# Mutational analysis of an antibody Fv against a DUF4031 protein

## Sequences and site

Target, a DUF4031 domain-containing protein from Pseudomonadota (possibly a single domain of it): MSVYVDSANIPFRNTLMCHMVADSEEELHAMATSLGMERRWHQKPGTHHSHYDIPIAKKAAALRLGAIEVSRRQLALFLRQRRKALSLDAS

Starting antibody Fv: VH: EVQLVESGGGLVQPGGSLRLSCAASGFTLSSYFIHWVRQAPGKGLEWVGWILALAGVTNYADSVKGRFTISADTSKNTAYLQMNSLRAEDTAVYYCAREGESIINGKLRFLGFDYWGQGTLVTVSS VL: DIQMTQSPSSLSASVGDRVTITCRASQDISDSLAWYQQKPGKAPKLLIYSASSLQSGVPSRFSGSGSGTDFTLTISSLQPEDFATYYCQQLKGPRLTFGQGTKVEIK

Computed backbone of the complex, before any changes:
Amino acid sequence: MSVYVDSANIPFRNTLMCHMVADSEEELHAMATSLGMERRWHQKPGTHHSHYDIPIAKKAAALRLGAIEVSRRQLALFLRQRRKALSLDAS
Amino acid sequence: EVQLVESGGGLVQPGGSLRLSCAASGFTLSSYFIHWVRQAPGKGLEWVGWILALAGVTNYADSVKGRFTISADTSKNTAYLQMNSLRAEDTAVYYCAREGESIINGKLRFLGFDYWGQGTLVTVSS
Amino acid sequence: DIQMTQSPSSLSASVGDRVTITCRASQDISDSLAWYQQKPGKAPKLLIYSASSLQSGVPSRFSGSGSGTDFTLTISSLQPEDFATYYCQQLKGPRLTFGQGTKVEIK
């Protein structure tokens, strides 16, 4: 069970953002708490796109705490597989 | 010129408290992992903990967790090590060090501790 | 925590000798390993990062090798200024640990 951060550099105000996802929302929120992210910044809860947008400044801390760095392509594949898994569980 | 300077060392009794400072110049301290490393007289290096101030995240060695706290003041470009409930085995030279990082092949890599202070001595004795 | 074990704990060698120091991690750390040199009364100095990359300003007689759990620091031709204690360190984290050190004495 793991947390993942991607290689995105998405402009937001005066900073750059990347995506953080996890195998479960429990792990996602545990890492977010360790990074000082507020729960209200959680995006798309309960869906295959459940994630946080994190500043690039927090990416290094996430990696040091055990998050896995992935490419934008690897993240897209992860999300596609997760969507399939959620559809199977719902049926 | 990148520089780190520790201060605040001295003699303290067991059970006492002491705060060390690590003043940085030539770089923005809050953007780097800052580590505290100690070395007891005649002994090896022991990692104490790190802070990434921009992220608000710290981590500690088990030997000091619950007794030591690392913090930073961004406006002063300075990190701190607050040491409470001091014991004789905490006697050491305390260094602060910066950890380098770089993007290599599209991934963030940690490059070791490239700059160190000269250390400040803490003696815990009756 | 990841334990780092160095060997030998000390050695004596002559100027010009090839010196080899080993470091073993208790689990796979890939190439997340650094080597430091420390002379008496001084702060440590970074020699090698990422297991085999030479830090700027470090003489080319120093080299590092290894990946996974077993790592080696080599000094190809020992010089008088290489009298020091050497430490390995894992950088995988989240808690960073040093080896116990290897003292190199010049005969």

The site centers on the target helix from I56 to L65, with L35 and the strand residue E69 nearby. This helix combines small alanines (A57, A60, A61) with leucines (L63, L65) and basic residues (K58, K59, R64). Binder residues carry the prefix H: for the heavy chain or L: for the light chain, and target residues have no prefix. Numbering is sequential along each chain and follows no antibody scheme. All structures and outcomes described here are model predictions, and none has been measured experimentally.

In the starting design, CDR-H2 lies along A57, K58, A61 and L65, while H:L108 of CDR-H3 reaches A60, L63 and E69. R64 forms a salt bridge with H:E99 and is surrounded by H:F33, H:W50, H:F110 and L:L96. Each variant is made from and compared with the current lead, which is initially this design.

## CDR-H1, CDR-H2 and L:96 along the helix

H:W50D + L:L96S is predicted to weaken binding greatly. In the current lead, H:W50 rests against R64 and L65, and L:L96 also contacts R64. The variant cannot be placed reliably on the target. An aspartate could in principle pair with arginine, but the loss of nonpolar surface probably outweighs any such attraction. The effects of the two mutations cannot be separated.

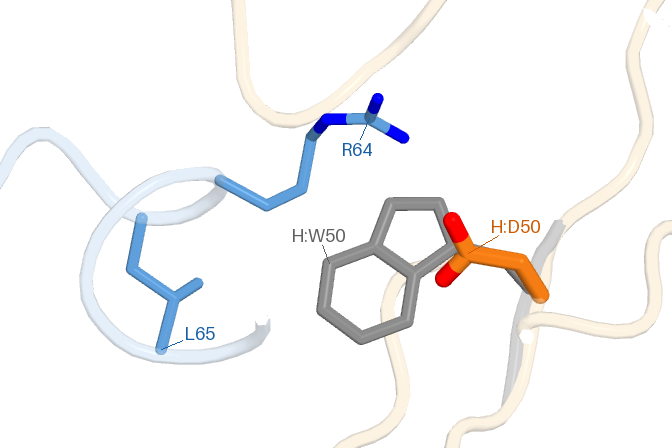
H:W50D near R64 and L65, with the variant superimposed on the current lead's pose, the old side chain in gray, the new one in orange and target residues in blue. In every panel, a dashed line is a polar contact in that particular model; only those that persist from model to model count as bonds in the text.

With H:L54D, predicted affinity decreases sharply. The leucine covers A57, whereas the aspartate variant has no dependable binding geometry. The methyl group of an alanine offers a carboxylate no partner, so the cost of stripping water from the charge is a plausible cause.

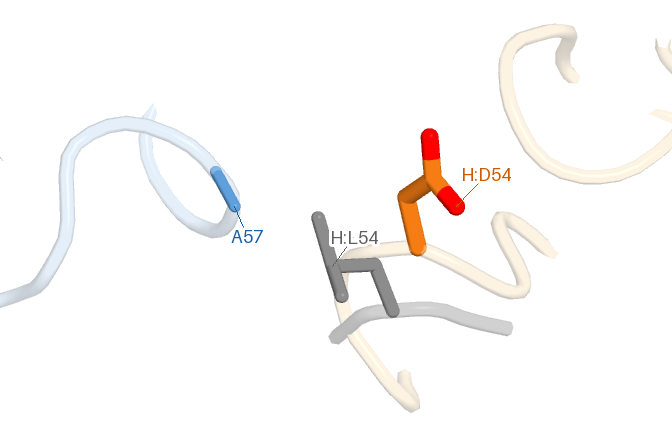
H:L54D beside target residue A57.

The H:L52F variant is expected to be a much weaker binder. H:L52 sits against A61, and with phenylalanine the model settles on no clear complex. Both side chains are hydrophobic, which suggests a problem of shape: a rigid ring may not fit where the loop approaches the helix.

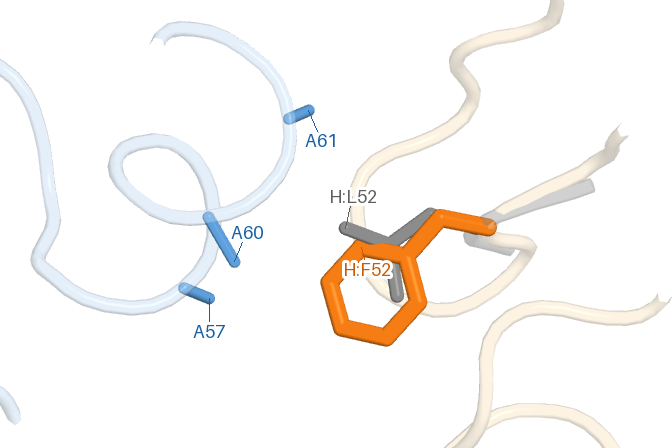
H:L52F with target residues A57, A60 and A61.

Predicted binding is weaker for H:F33I. The original ring spans A60 and R64, while the variant's placement is too uncertain to assign contacts. A shorter, β-branched side chain probably cannot reproduce the flat surface that phenylalanine presents to the arginine.

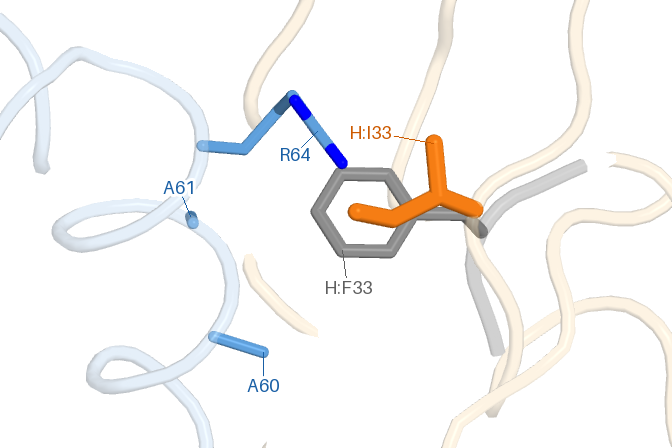
H:F33I with target residues A60, A61 and R64.

For H:W50Y + L:L96Y, the predicted effect is strongly negative. No trustworthy arrangement replaces the one in which H:W50 meets R64 and L65 and L:L96 flanks R64. The pair shrinks one side chain and enlarges the other, so aromatic character alone appears insufficient here, although either mutation could be responsible.

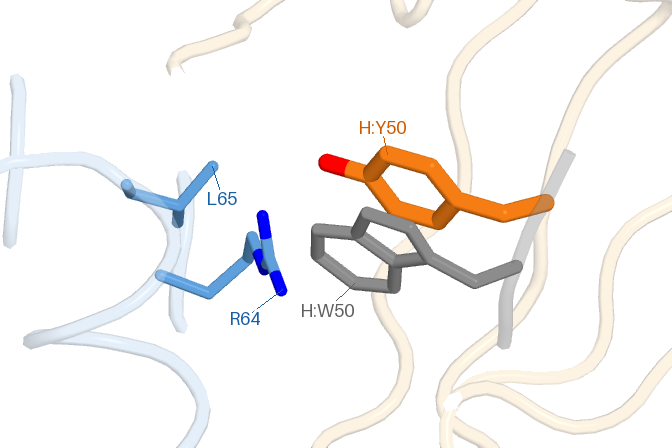
H:W50Y near R64 and L65, with the variant overlaid on the current lead's pose.

## CDR-L3 and the edges of the interface

L:P94W leaves predicted binding about the same and is not carried forward. The proline contacts L65, but the tryptophan lies against R72 and R73, with the Fv in a different pose. The similar outcome therefore does not show that tryptophan fits the original site.

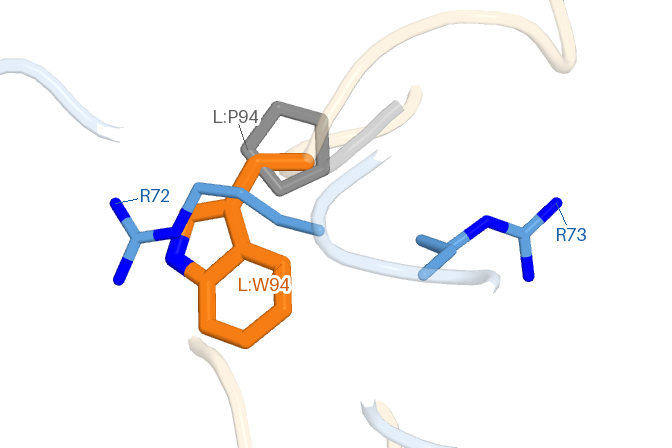
L:P94W near R72 and R73, with the current lead overlaid on the variant's pose.

Predicted affinity is essentially unchanged by H:V57A, and the current lead keeps its valine. That residue contacts L35 and A61, whereas alanine only grazes S34 and A61. H:L52 loses A61, but H:W50 gains it, H:N59 reaches L65 and H:F110 reaches L63. These adjustments may compensate for the smaller side chain.

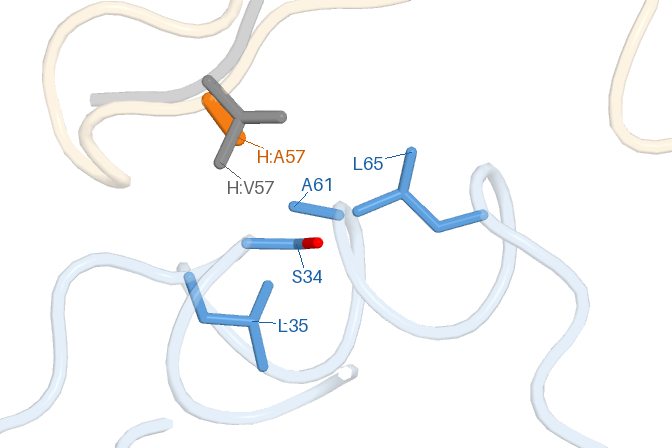
H:V57A with target residues S34, L35, A61 and L65.

The predicted effect of H:G100A is neutral, and the mutation is not retained. Neither glycine nor alanine makes a persistent contact with the target, so the added methyl group seems to be accommodated without contributing to the interface.

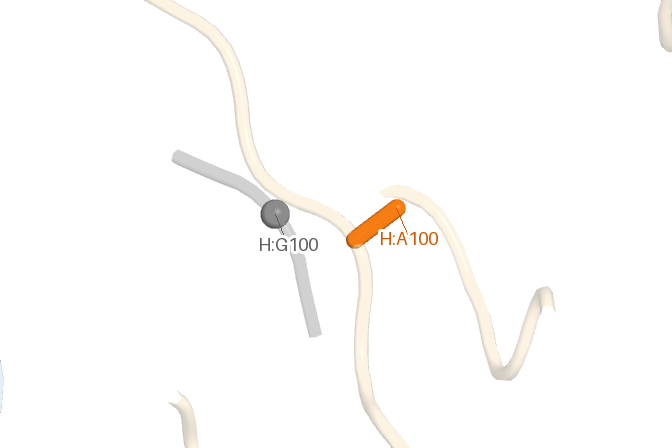
H:G100A, with no target residue near enough to be drawn.

L:L96V is predicted to weaken binding substantially. Leucine lies against R64, and the valine variant yields no well-defined complex. Valine is also nonpolar but is one carbon shorter and branches closer to the backbone. A need for the reach and shape of leucine would fit this result and those of the paired variants containing serine or tyrosine here.

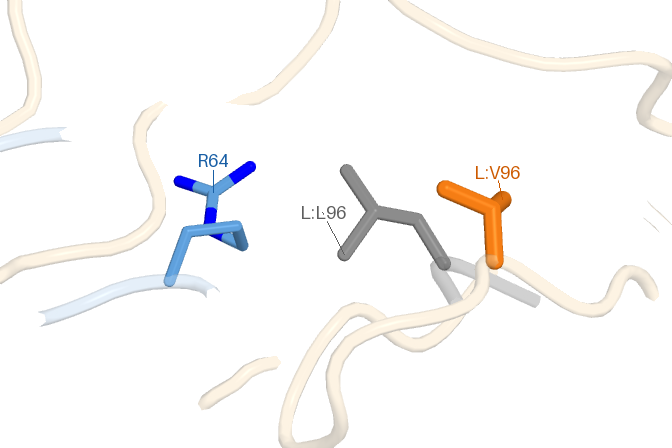
L:L96V beside target residue R64.

With L:K92W, predicted affinity decreases. The lysine has only a marginal contact with R64, and tryptophan has no consistent target contact. Elsewhere, H:F33 gains A61, H:N59 gains L65 and L:L91 forms a backbone hydrogen bond to R64, while the backbone hydrogen bond from H:L108 to E69 disappears. These mixed changes do not clearly explain the outcome.

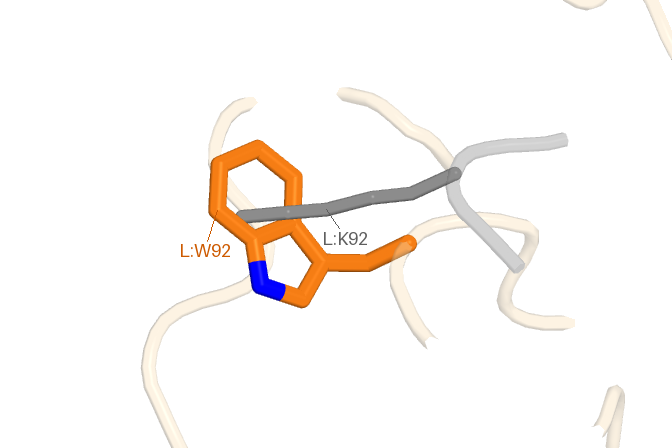
L:K92W, with no target residue within drawing range.

## CDR-H3 against A60, L63 and R64

The H:F110L variant is expected to be a weaker binder. Phenylalanine rests against R64, but leucine hardly reaches it. Aromatic rings interact favorably with arginine through stacking and cation–π attraction, and the smaller aliphatic side chain may forfeit such an interaction.

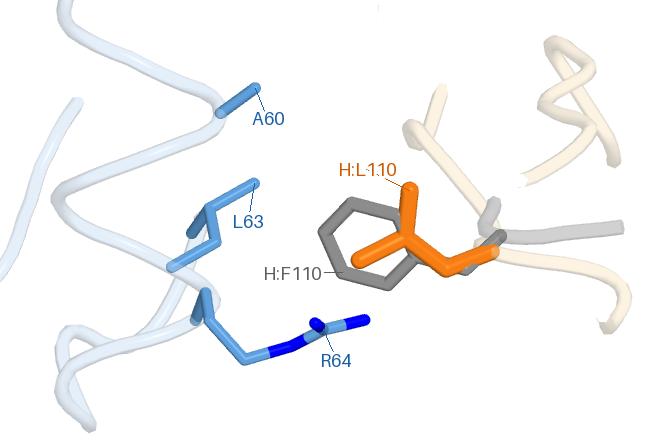
H:F110L with target residues A60, L63 and R64.

Predicted binding is much weaker for H:F110I. The ring next to R64 is again removed, and this time the Fv has no reliable placement. Both substitutions point to a preference for an aromatic residue, and β-branching may account for the larger penalty with isoleucine.

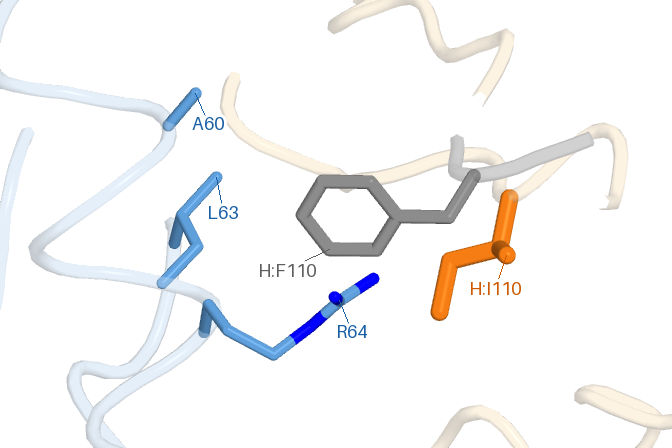
H:F110I near A60, L63 and R64, with the variant superimposed on the current lead's pose.

H:L108I is predicted to strengthen binding, and this variant becomes the current lead. Isoleucine keeps the contacts with A60 and L63 and adds K59, although the backbone hydrogen bond to E69 is lost. H:A55 also gains A57, and H:F110 gains L63. Closer nonpolar packing along the helix plausibly outweighs the missing hydrogen bond.

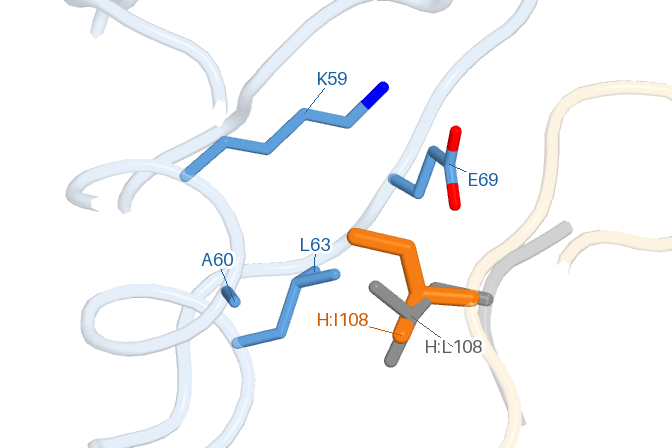
H:L108I with target residues K59, A60, L63 and E69.

With H:E101Y + H:I108M, predicted affinity increases, and both mutations pass into the current lead. Glutamate only brushes A60, whereas tyrosine covers A57 and A60. Methionine retains K59, A60 and L63, and the backbone hydrogen bond to E69 returns. In addition, H:L52 meets A57, H:F110 meets A60 and L:L91 makes a backbone hydrogen bond to R64.

A broad ring is likely to suit the alanine surface better than a carboxylate, and flexible methionine may let the loop settle near E69. Neither mutation is tested alone, so the gain belongs to the pair.

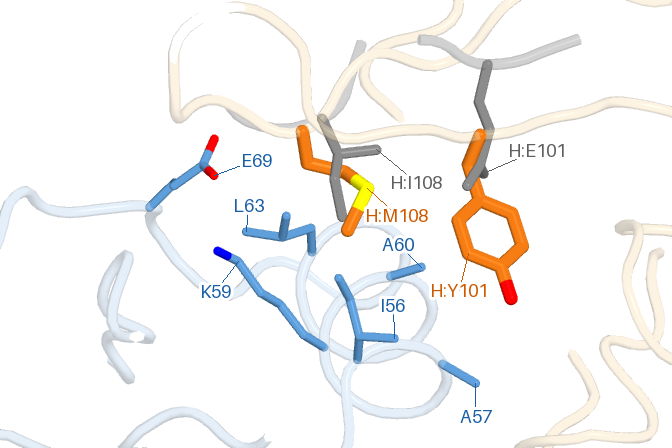
H:E101Y + H:I108M with target residues I56, A57, K59, A60, L63 and E69.

For H:M108K, the predicted effect is strongly negative. Lysine still contacts L63 and forms a hydrogen bond to its backbone, but gives up methionine's interactions with K59, A60 and E69. CDR-H2 also loosens, as H:W50 loses A61 and both H:L52 and H:A55 lose A57. A positive charge is probably ill suited to this largely nonpolar patch beside K59.

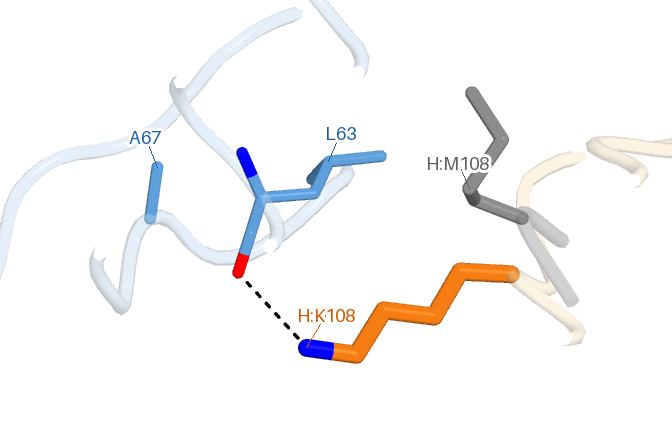
H:M108K near L63 and A67, with the current lead superimposed on the variant's pose.

## The helix face from A57 to R64

The H:L54V + L:L91K variant is expected to be a far weaker binder. Valine keeps only a trace of leucine's contact with A57. At L:91, the backbone hydrogen bond to R64 gives way to a positive charge close to that arginine. Reduced packing and electrostatic repulsion are both plausible causes, and their shares are unresolved.

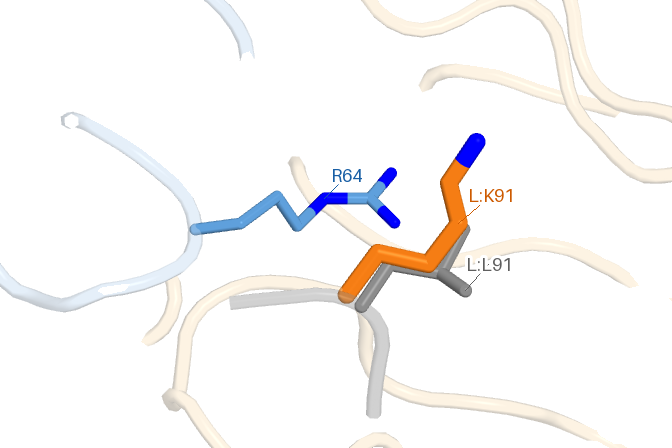
L:L91K beside target residue R64.

H:Y101A + H:M108L is predicted to weaken binding markedly. Alanine scarcely reaches A60, where tyrosine covers both A57 and A60. Leucine keeps the same partners as methionine, including the backbone hydrogen bond to E69. In CDR-H2, H:L52 moves from A57 to A61 and H:V57 gains L65, while H:W50 loses A61 and H:A55 loses A57. The contacts suggest that removing the ring is costly, but the paired change does not isolate that effect.

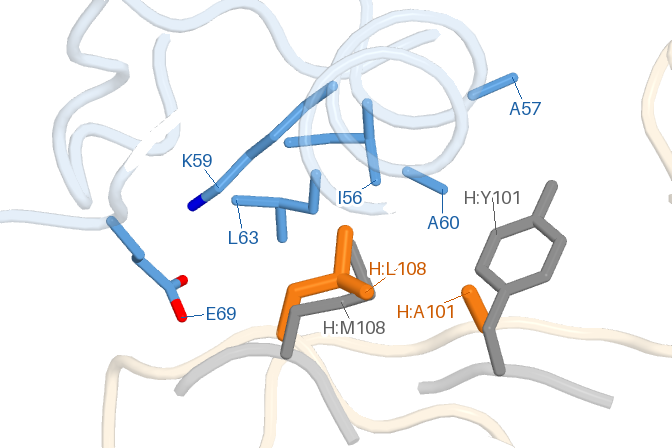
H:Y101A + H:M108L with target residues I56, A57, K59, A60, L63 and E69.

## The complete interface

The best design overall differs from the start by H:E101Y + H:L108M, reached by way of H:L108I. Its predicted binding is much stronger than that of the starting Fv, and its interface is modelled with confidence.

Final design: VH: EVQLVESGGGLVQPGGSLRLSCAASGFTLSSYFIHWVRQAPGKGLEWVGWILALAGVTNYADSVKGRFTISADTSKNTAYLQMNSLRAEDTAVYYCAREGYSIINGKMRFLGFDYWGQGTLVTVSS VL: DIQMTQSPSSLSASVGDRVTITCRASQDISDSLAWYQQKPGKAPKLLIYSASSLQSGVPSRFSGSGSGTDFTLTISSLQPEDFATYYCQQLKGPRLTFGQGTKVEIK

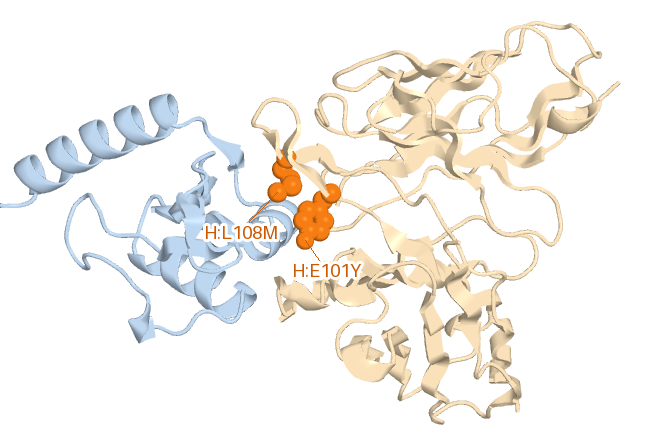
The whole final complex, with the target in pale blue, the binder in pale orange and the side chains that differ from the start as orange spheres.

The predictions favor a binder that closely surrounds R64. This means aromatic residues at H:33 and H:110 and leucine at L:96, since every single substitution tried at these positions lowers predicted affinity. H:W50, the H:E99 salt bridge and the L:L91 backbone hydrogen bond complete the arrangement. Their individual importance is less certain, because H:W50 and L:L91 are changed only in paired variants and H:E99 is never changed.

Along the alanine-rich face, the predictions favor well-fitted nonpolar coverage: leucines at H:52 and H:54, and tyrosine at H:101 combined with methionine at H:108. Isoleucine at H:108 is also preferred to the starting leucine. H:57 and H:100 accept alanine without predicted benefit, and L:94 accepts tryptophan with a change of pose.

The changes to avoid are charges against the nonpolar surface, as at H:54 and H:108, bulky rings at H:52 and L:92, and probably a positive charge at L:91 beside R64. Although the site carries several basic residues, neither variant that adds an aspartate improves predicted binding. What the predictions reward is hydrophobic and aromatic side chains shaped to the helix, with the enclosure of R64 kept intact.